# Remodelling a nanobody against a TlpA family disulfide reductase

The target is a TlpA family protein disulfide reductase from a Gemmatimonadota bacterium: MAAVLALATAPLAGQQVGSTATPITVTDLNGAEVRLDARAAGKPMLLEFWATWCEVCEALMPTVRAAHARFGQQVDFVGINVTVNESKARVARWVEREKPPYRVMYDARGVAVRAFEAPATSYVVIIDAAGVIRYTGIGEDQDLQAQLSKVVAR

The starting binder is a nanobody: QVQLVESGGGLVQAGGSLRLSCAASGRTDSIWFTGWFRQAPGKERDIVAAIWSRGGIPYYADSVKGRFTISRDNAKNTVYLQMNSLKPEDTAVYYCNAAAFDSTTGTTVDSWGQGTQVTVSS

Folding the sequences together gives this model.
């Protein structure tokens, strides 16, 4: 009995599913402050941590676009640029060219990376309308539509 | 605030190996990202590999997966890039980068080494 109690203690990377996502304030490409708070908005949120140099992020993009096509009216899609080897000008040119489906944050202060303990680019966090983390994942092979189906209200 | 000293570059024949080192000093406790980037002649600087200080999975560019390994020695504040099965297309200046939170300015600050040349002859 005691051995079972000792085994389920520490997260290995990122924020744990089931924990409350702390609301944060980040900045967009224009320097405007943006509050990210799914509970206050009453709306689920998908965060992706990305960079223009991230090939895995490029490979995931078709999946993000498909998820946004289906859920974009019900879920706030937010792309958090990690601001390593980036500039606002480079990111702006990338956005103009690639036209990502999510709102782009240029998190120069690293607020989101620290708050979510993002363990890699391509890290996706899905937060329900109550502010609870329901999914985290990394890589190009994430089934975001299945995960978002679980958090949208009927 | 963070200083980076790179070493290990040089000339090597295709199929050979090199190990790059990036020693960090200064306010190293706030580093959350360390990476290797490279710039080939006429190209933009591209990521090669990266490691996150808070237990993340190492990142590798597709072109180096299975050939390069990034690792960290926390006691020495040093990040290594082991480069095996080198190809002529790996020829570039390799830069070490660290991203750290600077509490004085309240921002994330990138630090860069001066770069080390890797030349792979065919």
């Amino acid at each position: 009995m005691a051995a079972v109690l000792a085994l389920a203690t520490a997260p290995l990377a990122g924020q744990q599913v089931g924990s409350t996502a702390t609301p944060i304030t980040v900045t967009d490409l224009n320097g405007a402050e943006v509050r990210l708070d799914a509970r206050a908005a009453g709306k689920p949120m998908l965060l992706e941590f990305w960079a223009t140099w991230c090939e895995v992020c490029e490979a995931l993009m078709p999946t993000v676009r498909a998820a946004h096509a289906r859920f974009g009216q019900q879920v706030d899609f937010v792309g958090i640029n990690v601001t390593v080897n980036e500039s606002k000008a480079r990111v702006a040119r990338w956005v103009e060219r690639e036209k990502p489906p999510y709102r782009v944050m240029y998190d120069a202060r690293g607020v989101a990376v620290r708050a979510f303990e993002a363990p890699a680019t391509s890290y996706v966090v899905i937060i329900d309308a109550a502010g609870v983390i329901r999914y985290t994942g990394i890589g190009e092979d994430q089934d975001l539509q299945a995960q978002l189906s679980k958090v949208v209200a009927r | 605030q963070v200083q980076l000293v790179e070493s290990g570059g040089g000339l090597v024949q295709a199929g050979g190996s090199l190990r790059l080192s990036c020693a960090a000093s200064g306010r190293t406790d706030s580093i959350w990202f360390t990476g290797w980037f490279r710039q080939a002649p006429g190209k933009e600087r591209d990521i090669v590999a990266a490691i996150w200080s808070r237990g993340g999975i190492p990142y590798y560019a597709d072109s180096v997966k299975g050939r390069f390994t990034i690792s960290r020695d926390n006691a020495k504040n040093t990040v290594y890039l082991q480069m095996n099965s080198l190809k002529p297309e790996d020829t570039a200046v390799y830069y070490c980068n660290a991203a750290a939170f600077d509490s004085t300015t309240g921002t994330t600050v990138d630090s860069w080494g001066q770069g080390t040349q890797v030349t792979v002859s065919s």

Numbering runs sequentially along each chain, without an antibody scheme. All structures and changes in binding here are computed predictions, and none has been measured.

The site is mostly loops. On the target, Trp53 and Val84 meet the nanobody's CDR1, Pro119 to Thr121 meet CDR2, and Ala108 to Arg114 meet CDR3, while Asn85 touches the framework. Each round modifies the current lead, beginning with this design.

## Round 1: F33M/W52F

With F33M/W52F, the nanobody is a better predicted binder and becomes the current lead. In CDR1, Met33 keeps contact with target Trp53 but loses Val84. In CDR2, the smaller Phe52 still covers target Pro119 and Ala120 but leaves Thr121. The pose shifts, and binder Trp32 gains a hydrogen bond to the target's Ala118 backbone. This round alone cannot say which substitution helps.

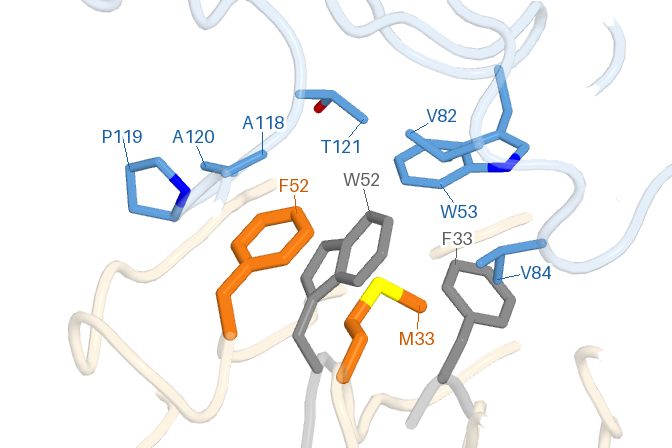
W52F and F33M near target Trp53, Val84 and Pro119, with old side chains gray, new ones orange and target residues blue. Here and below, any dashes link polar atoms that lie close in one sampled model; only those that persist from model to model count as bonds in the text.

## Round 2: G55L/G56D/G106F/D110M

G55L/G56D/G106F/D110M gives a far poorer predicted binder, with no reliable pose. The CDR2 glycines have no steady contacts to lose, and Gly106 in CDR3 only grazes the target. Binder Asp110, however, hydrogen-bonds to the target's Asn85 backbone, which methionine's side chain cannot mimic. Replacing three glycines may also strain the loops.

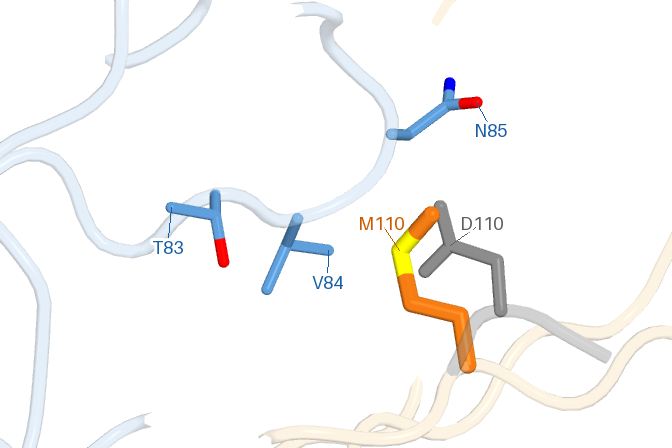
D110M beside target Thr83, Val84 and Asn85.

## Round 3: F52L/R54S

The CDR2 pair F52L/R54S is a much poorer predicted binder and cannot be placed confidently. Leucine removes the flat ring lying against target Pro119 and Ala120, while serine removes the long, positive side chain beside target Glu117. Either loss could matter.

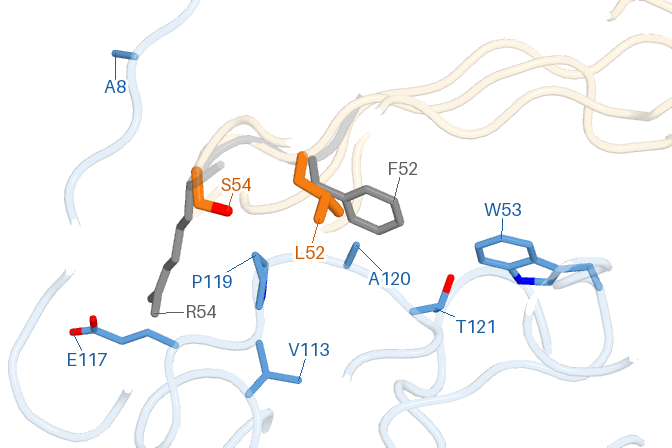
F52L and R54S laid onto the earlier pose, near target Glu117, Pro119 and Ala120.

## Round 4: A99Y

A99Y, in CDR3, makes a poorer predicted binder. Tyrosine keeps alanine's contact with target Val84 and adds a hydrogen bond to the Val82 backbone. But the pose moves: binder Trp32 leaves target Val84, Thr108 loses its backbone pairing with target Ala108, and Asp110 loses its bond to target Asn85. In this setting, the ring seems to cost more than it brings.

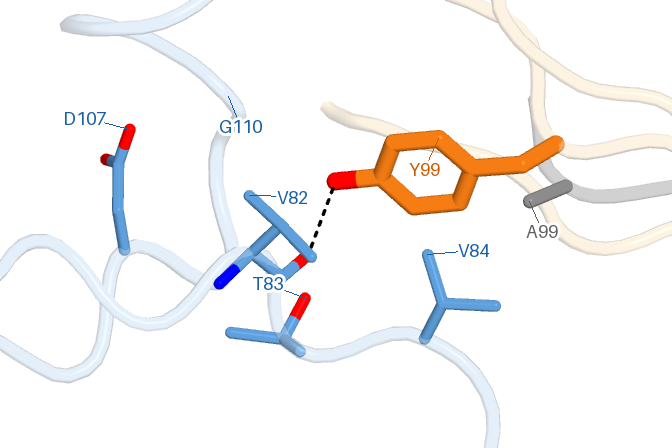
A99Y next to target Val82, Thr83 and Val84.

## Round 5: I57Y/A99S

I57Y/A99S is about as good a predicted binder as the current lead, which stays. In CDR2, Tyr57 keeps isoleucine's contact with target Pro119 and trades Ala120 for Ile138. Ser99 touches target Val84 as alanine does, so both changes look like even exchanges.

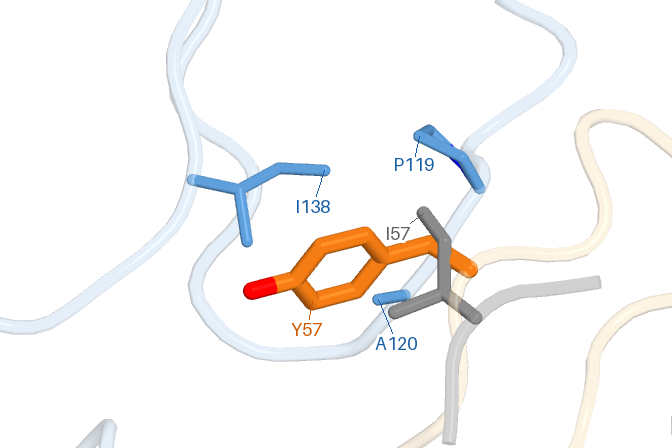
I57Y among target Pro119, Ala120 and Ile138.

## Round 6: I51T/Y59S

Introducing I51T/Y59S into CDR2 yields a poorer predicted binder. Binder position 51 has no steady contact either way. Tyr59, though, rests against target Trp53, Cys54 and Val56 and hydrogen-bonds to the backbone of Trp53 and Glu55. Serine hardly reaches the target and the pose shifts, making the lost tyrosine the likelier cause.

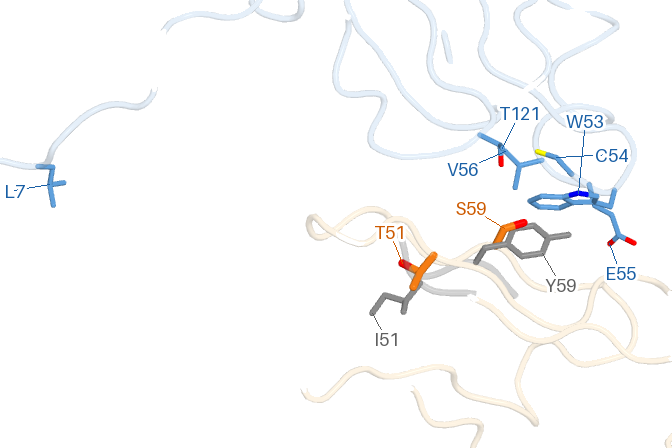
Y59S and I51T, with target Trp53, Cys54, Glu55 and Val56.

## Round 7: Y59P/F101N

Y59P/F101N is a far poorer predicted binder, lacking any dependable pose. Proline can supply neither Tyr59's ring nor its hydrogen bonds around target Trp53. In CDR3, small, polar asparagine replaces the phenylalanine lying on target Gly110. Two aromatic contacts go at once, so the blame cannot be divided.

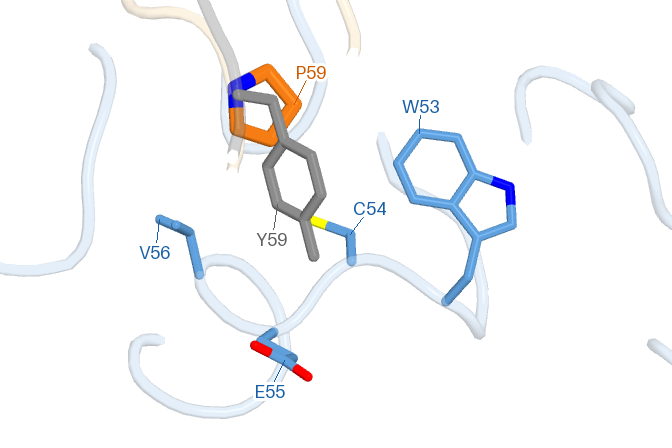
Y59P laid onto the earlier pose, beside target Trp53 to Val56.

## Round 8: F101Y/T108A

The CDR3 variant F101Y/T108A is also a much poorer predicted binder, and its placement is uncertain. Tyrosine adds a hydroxyl to the ring on target Gly110, where there may be little room. Alanine removes the binder Thr108 hydroxyl that bonds to the target's Ala108 backbone.

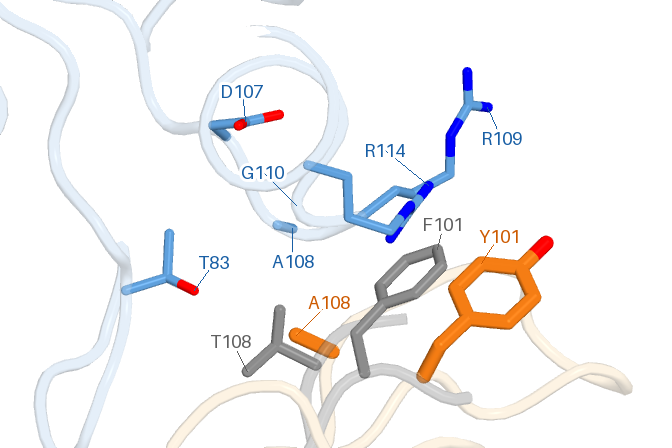
F101Y and T108A near target Ala108, Arg109 and Gly110.

## Round 9: F101L/T108I

F101L/T108I produces a far poorer predicted binder with no settled pose. Leucine stays hydrophobic but offers target Gly110 no flat face, and isoleucine lacks threonine's hydroxyl. Three replacements of binder Phe101 have now lost the pose, which suggests that it matters, although none comes alone.

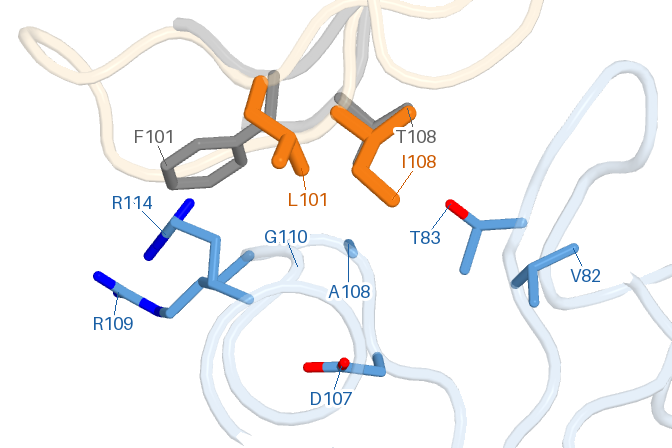
T108I and F101L around target Ala108, Gly110 and Arg114.

## Round 10: A99L/G106E

With A99L/G106E in CDR3, the design is a poorer predicted binder. Leu99 touches target Val84 as alanine does, and Glu106 only brushes target Arg109. The pose shifts, pulling binder Trp32 off target Val84 and Phe101 off target Gly110. Leucine may add bulk without a compensating bond.

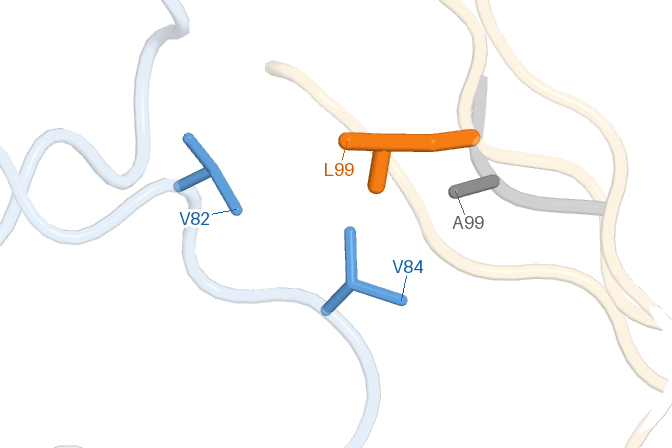
A99L beside target Val82 and Val84.

## Round 11: M33F

The reversion M33F is a better predicted binder and takes over as the current lead. Phenylalanine spans target Trp53 and Val84, whereas methionine reaches only Trp53. Binder Glu44 also gains a salt bridge to target Arg90, though Trp32 loses its backbone hydrogen bond. Only W52F now differs from the start, so it earns the credit for round 1.

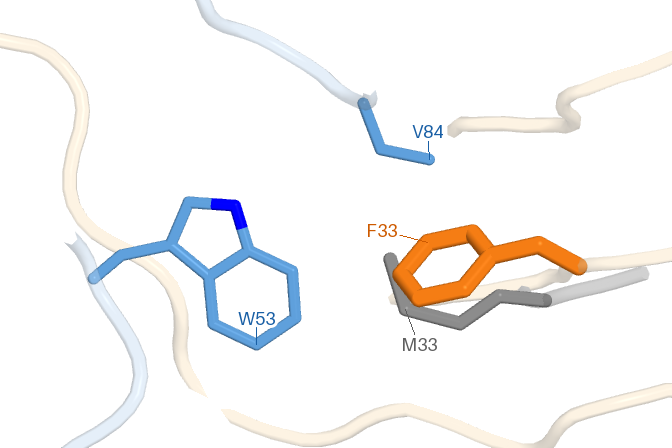
M33F with target Trp53 and Val84.

## Round 12: F33I/F52D/R54S/G106K

F33I/F52D/R54S/G106K makes a far poorer predicted binder that finds no convincing pose. The binder loses its rings against target Trp53 and Pro119, along with Arg54's salt bridge to target Glu117. Asp52 brings charge to a largely nonpolar patch, and Lys106 brings a like charge near target Arg109. Any of these could contribute.

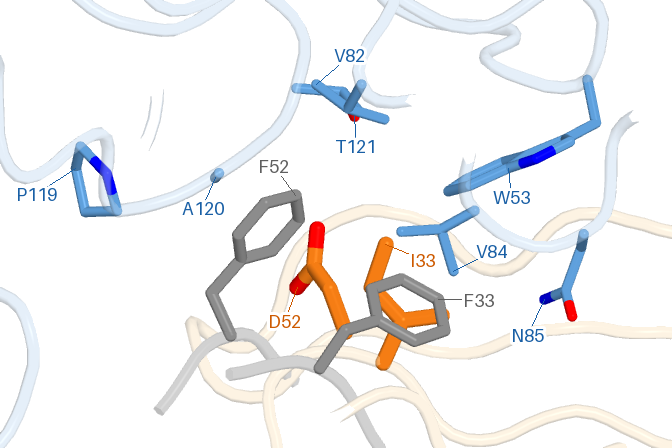
F33I and F52D near target Trp53, Val84, Pro119 and Ala120.

## Round 13: F52W/G55N/T108V/D110G

Combining F52W/G55N/T108V/D110G gives a much poorer predicted binder, again without a trustworthy pose. Trp52 restores the less favored ring, and Asn55 adds a polar group near target Pro119. Val108 and Gly110 in the binder remove side-chain hydrogen bonds to the backbone of target Ala108 and Asn85. Their separate effects are unknown.

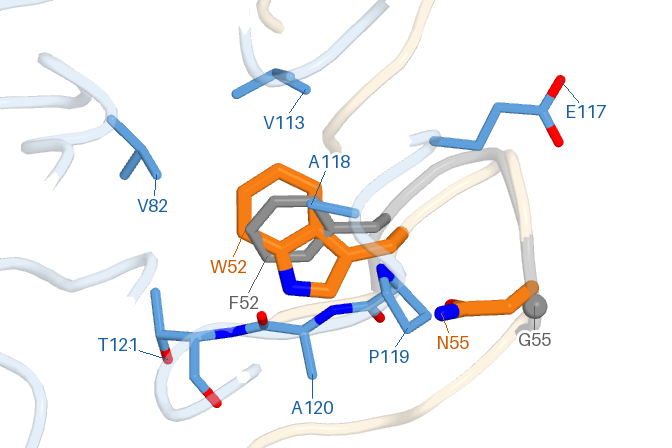
F52W and G55N laid onto the earlier pose, near target Pro119, Ala120 and Thr121.

## Round 14: G55L/A99Y

G55L/A99Y is a better predicted binder and becomes the current lead. Leu55 sits against target Pro119, which glycine only skims. Tyr99 packs against target Val84 and hydrogen-bonds to Thr83 and the Val82 backbone.

As in round 4, binder Thr108 loses its backbone pairing and Asp110 its hydrogen bond. This time, Phe33, Leu55 or the added bond to target Thr83 may make the trade worthwhile.

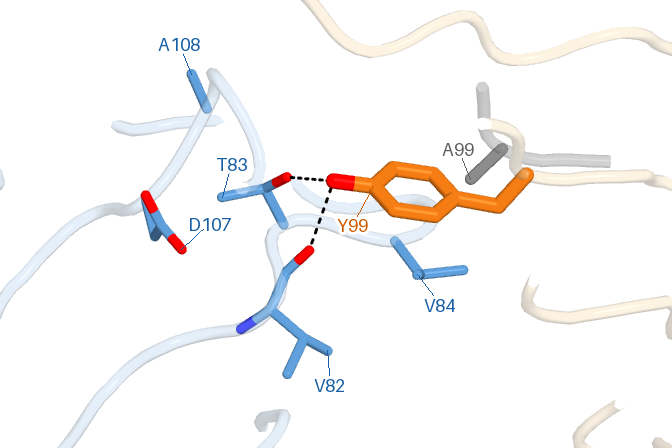
A99Y alongside target Val82, Thr83 and Val84.

## Round 15: L55Y/P58L/G106E/T108V

With L55Y/P58L/G106E/T108V, the nanobody is a better predicted binder, and all four substitutions carry forward. Tyr55 keeps contact with target Pro119 while reaching Ala13 and hydrogen-bonding to the Gly14 backbone. Binder position 58 still has no steady contact. Glu106 retains glycine's backbone bond to target Arg109, and Val108 stays against that arginine while giving up threonine's hydrogen bond. Tyrosine's reach is a plausible explanation, but it is not isolated here.

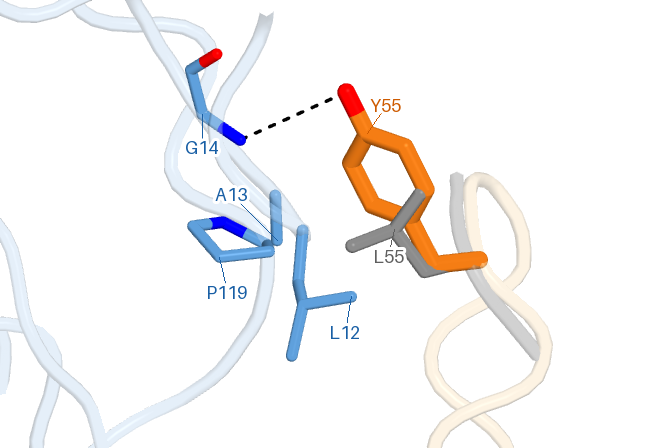
L55Y with target Leu12, Ala13, Gly14 and Pro119.

## Round 16: Y99A

Reverting with Y99A leaves a poorer predicted binder. Alanine still touches target Val84 but loses the hydrogen bonds to Val82 and Thr83. Binder Val108 recovers the backbone pairing with target Ala108, apparently too little to compensate. The tyrosine that hurts in round 4 helps in this background.

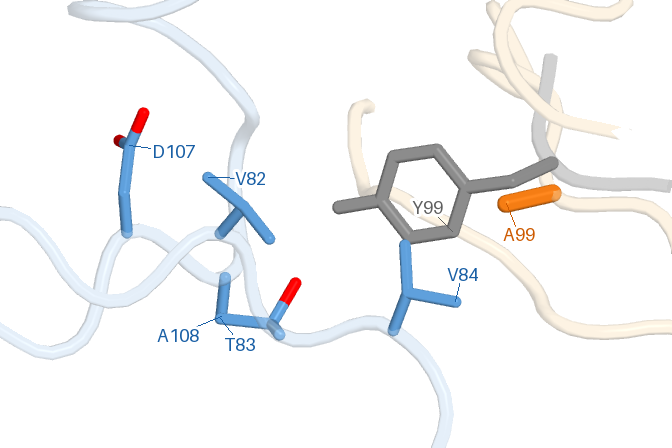
Y99A near target Val82, Thr83 and Val84.

## Round 17: Y55G

Y55G is a far poorer predicted binder, and the pose becomes unreliable. Glycine has no side chain to bridge target Pro119, Ala13 and Gly14. Earlier leads manage with glycine here, so the substitutions added since may have made the design dependent on this contact.

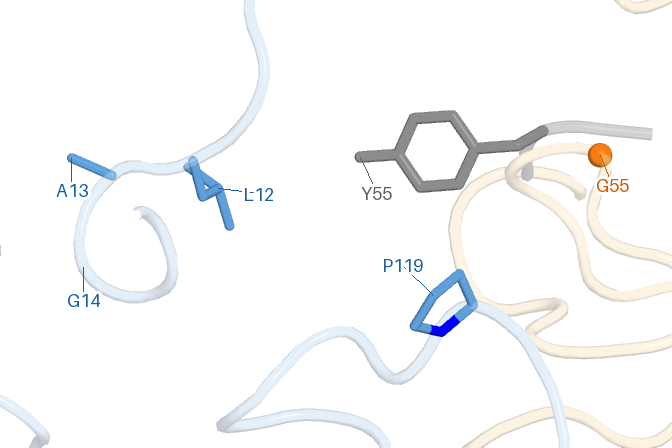
Y55G beside target Ala13, Gly14 and Pro119.

## The resulting design

The best design comes from round 15 and carries W52F/G55Y/P58L/A99Y/G106E/T108V: QVQLVESGGGLVQAGGSLRLSCAASGRTDSIWFTGWFRQAPGKERDIVAAIFSRYGILYYADSVKGRFTISRDNAKNTVYLQMNSLKPEDTAVYYCNAYAFDSTTETVVDSWGQGTQVTVSS

It is a far better predicted binder than the start, with a confidently modelled interface.

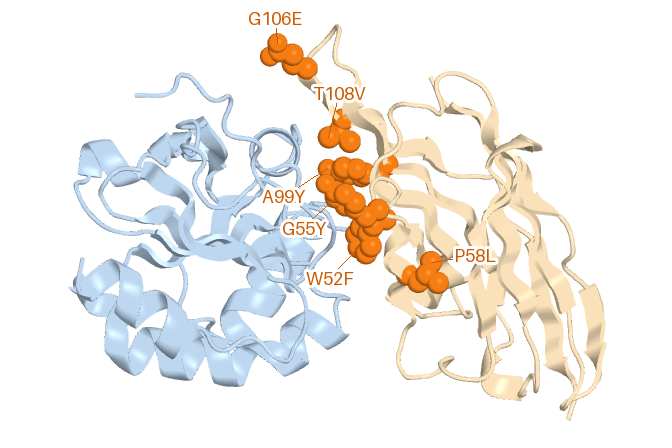
The whole final complex, with the target pale blue, the binder pale orange and side chains that differ from the start as orange spheres.

## What this target wants

The predictions favor aromatic side chains across these loops. The firmest evidence is for binder Phe33 spanning target Trp53 and Val84, Phe52 on target Pro119 to Thr121, and Tyr55 reaching from target Pro119 to Gly14. Binder Tyr99 adds hydrogen bonds to target Val82 and Thr83, but its value depends on the surrounding design.

The predictions also favor keeping binder Tyr59 against target Trp53 to Glu55, and Phe101 against target Gly110, Val113 and Arg114, though these are only changed in combination. Complementary charges complete the modelled interface: binder Arg54 pairs with target Glu117, and binder Glu44 with target Arg90 and Arg93.

Avoid stripping the rings from these binder positions, enlarging Phe52 to tryptophan, or adding bulk at position 99 without new hydrogen bonds.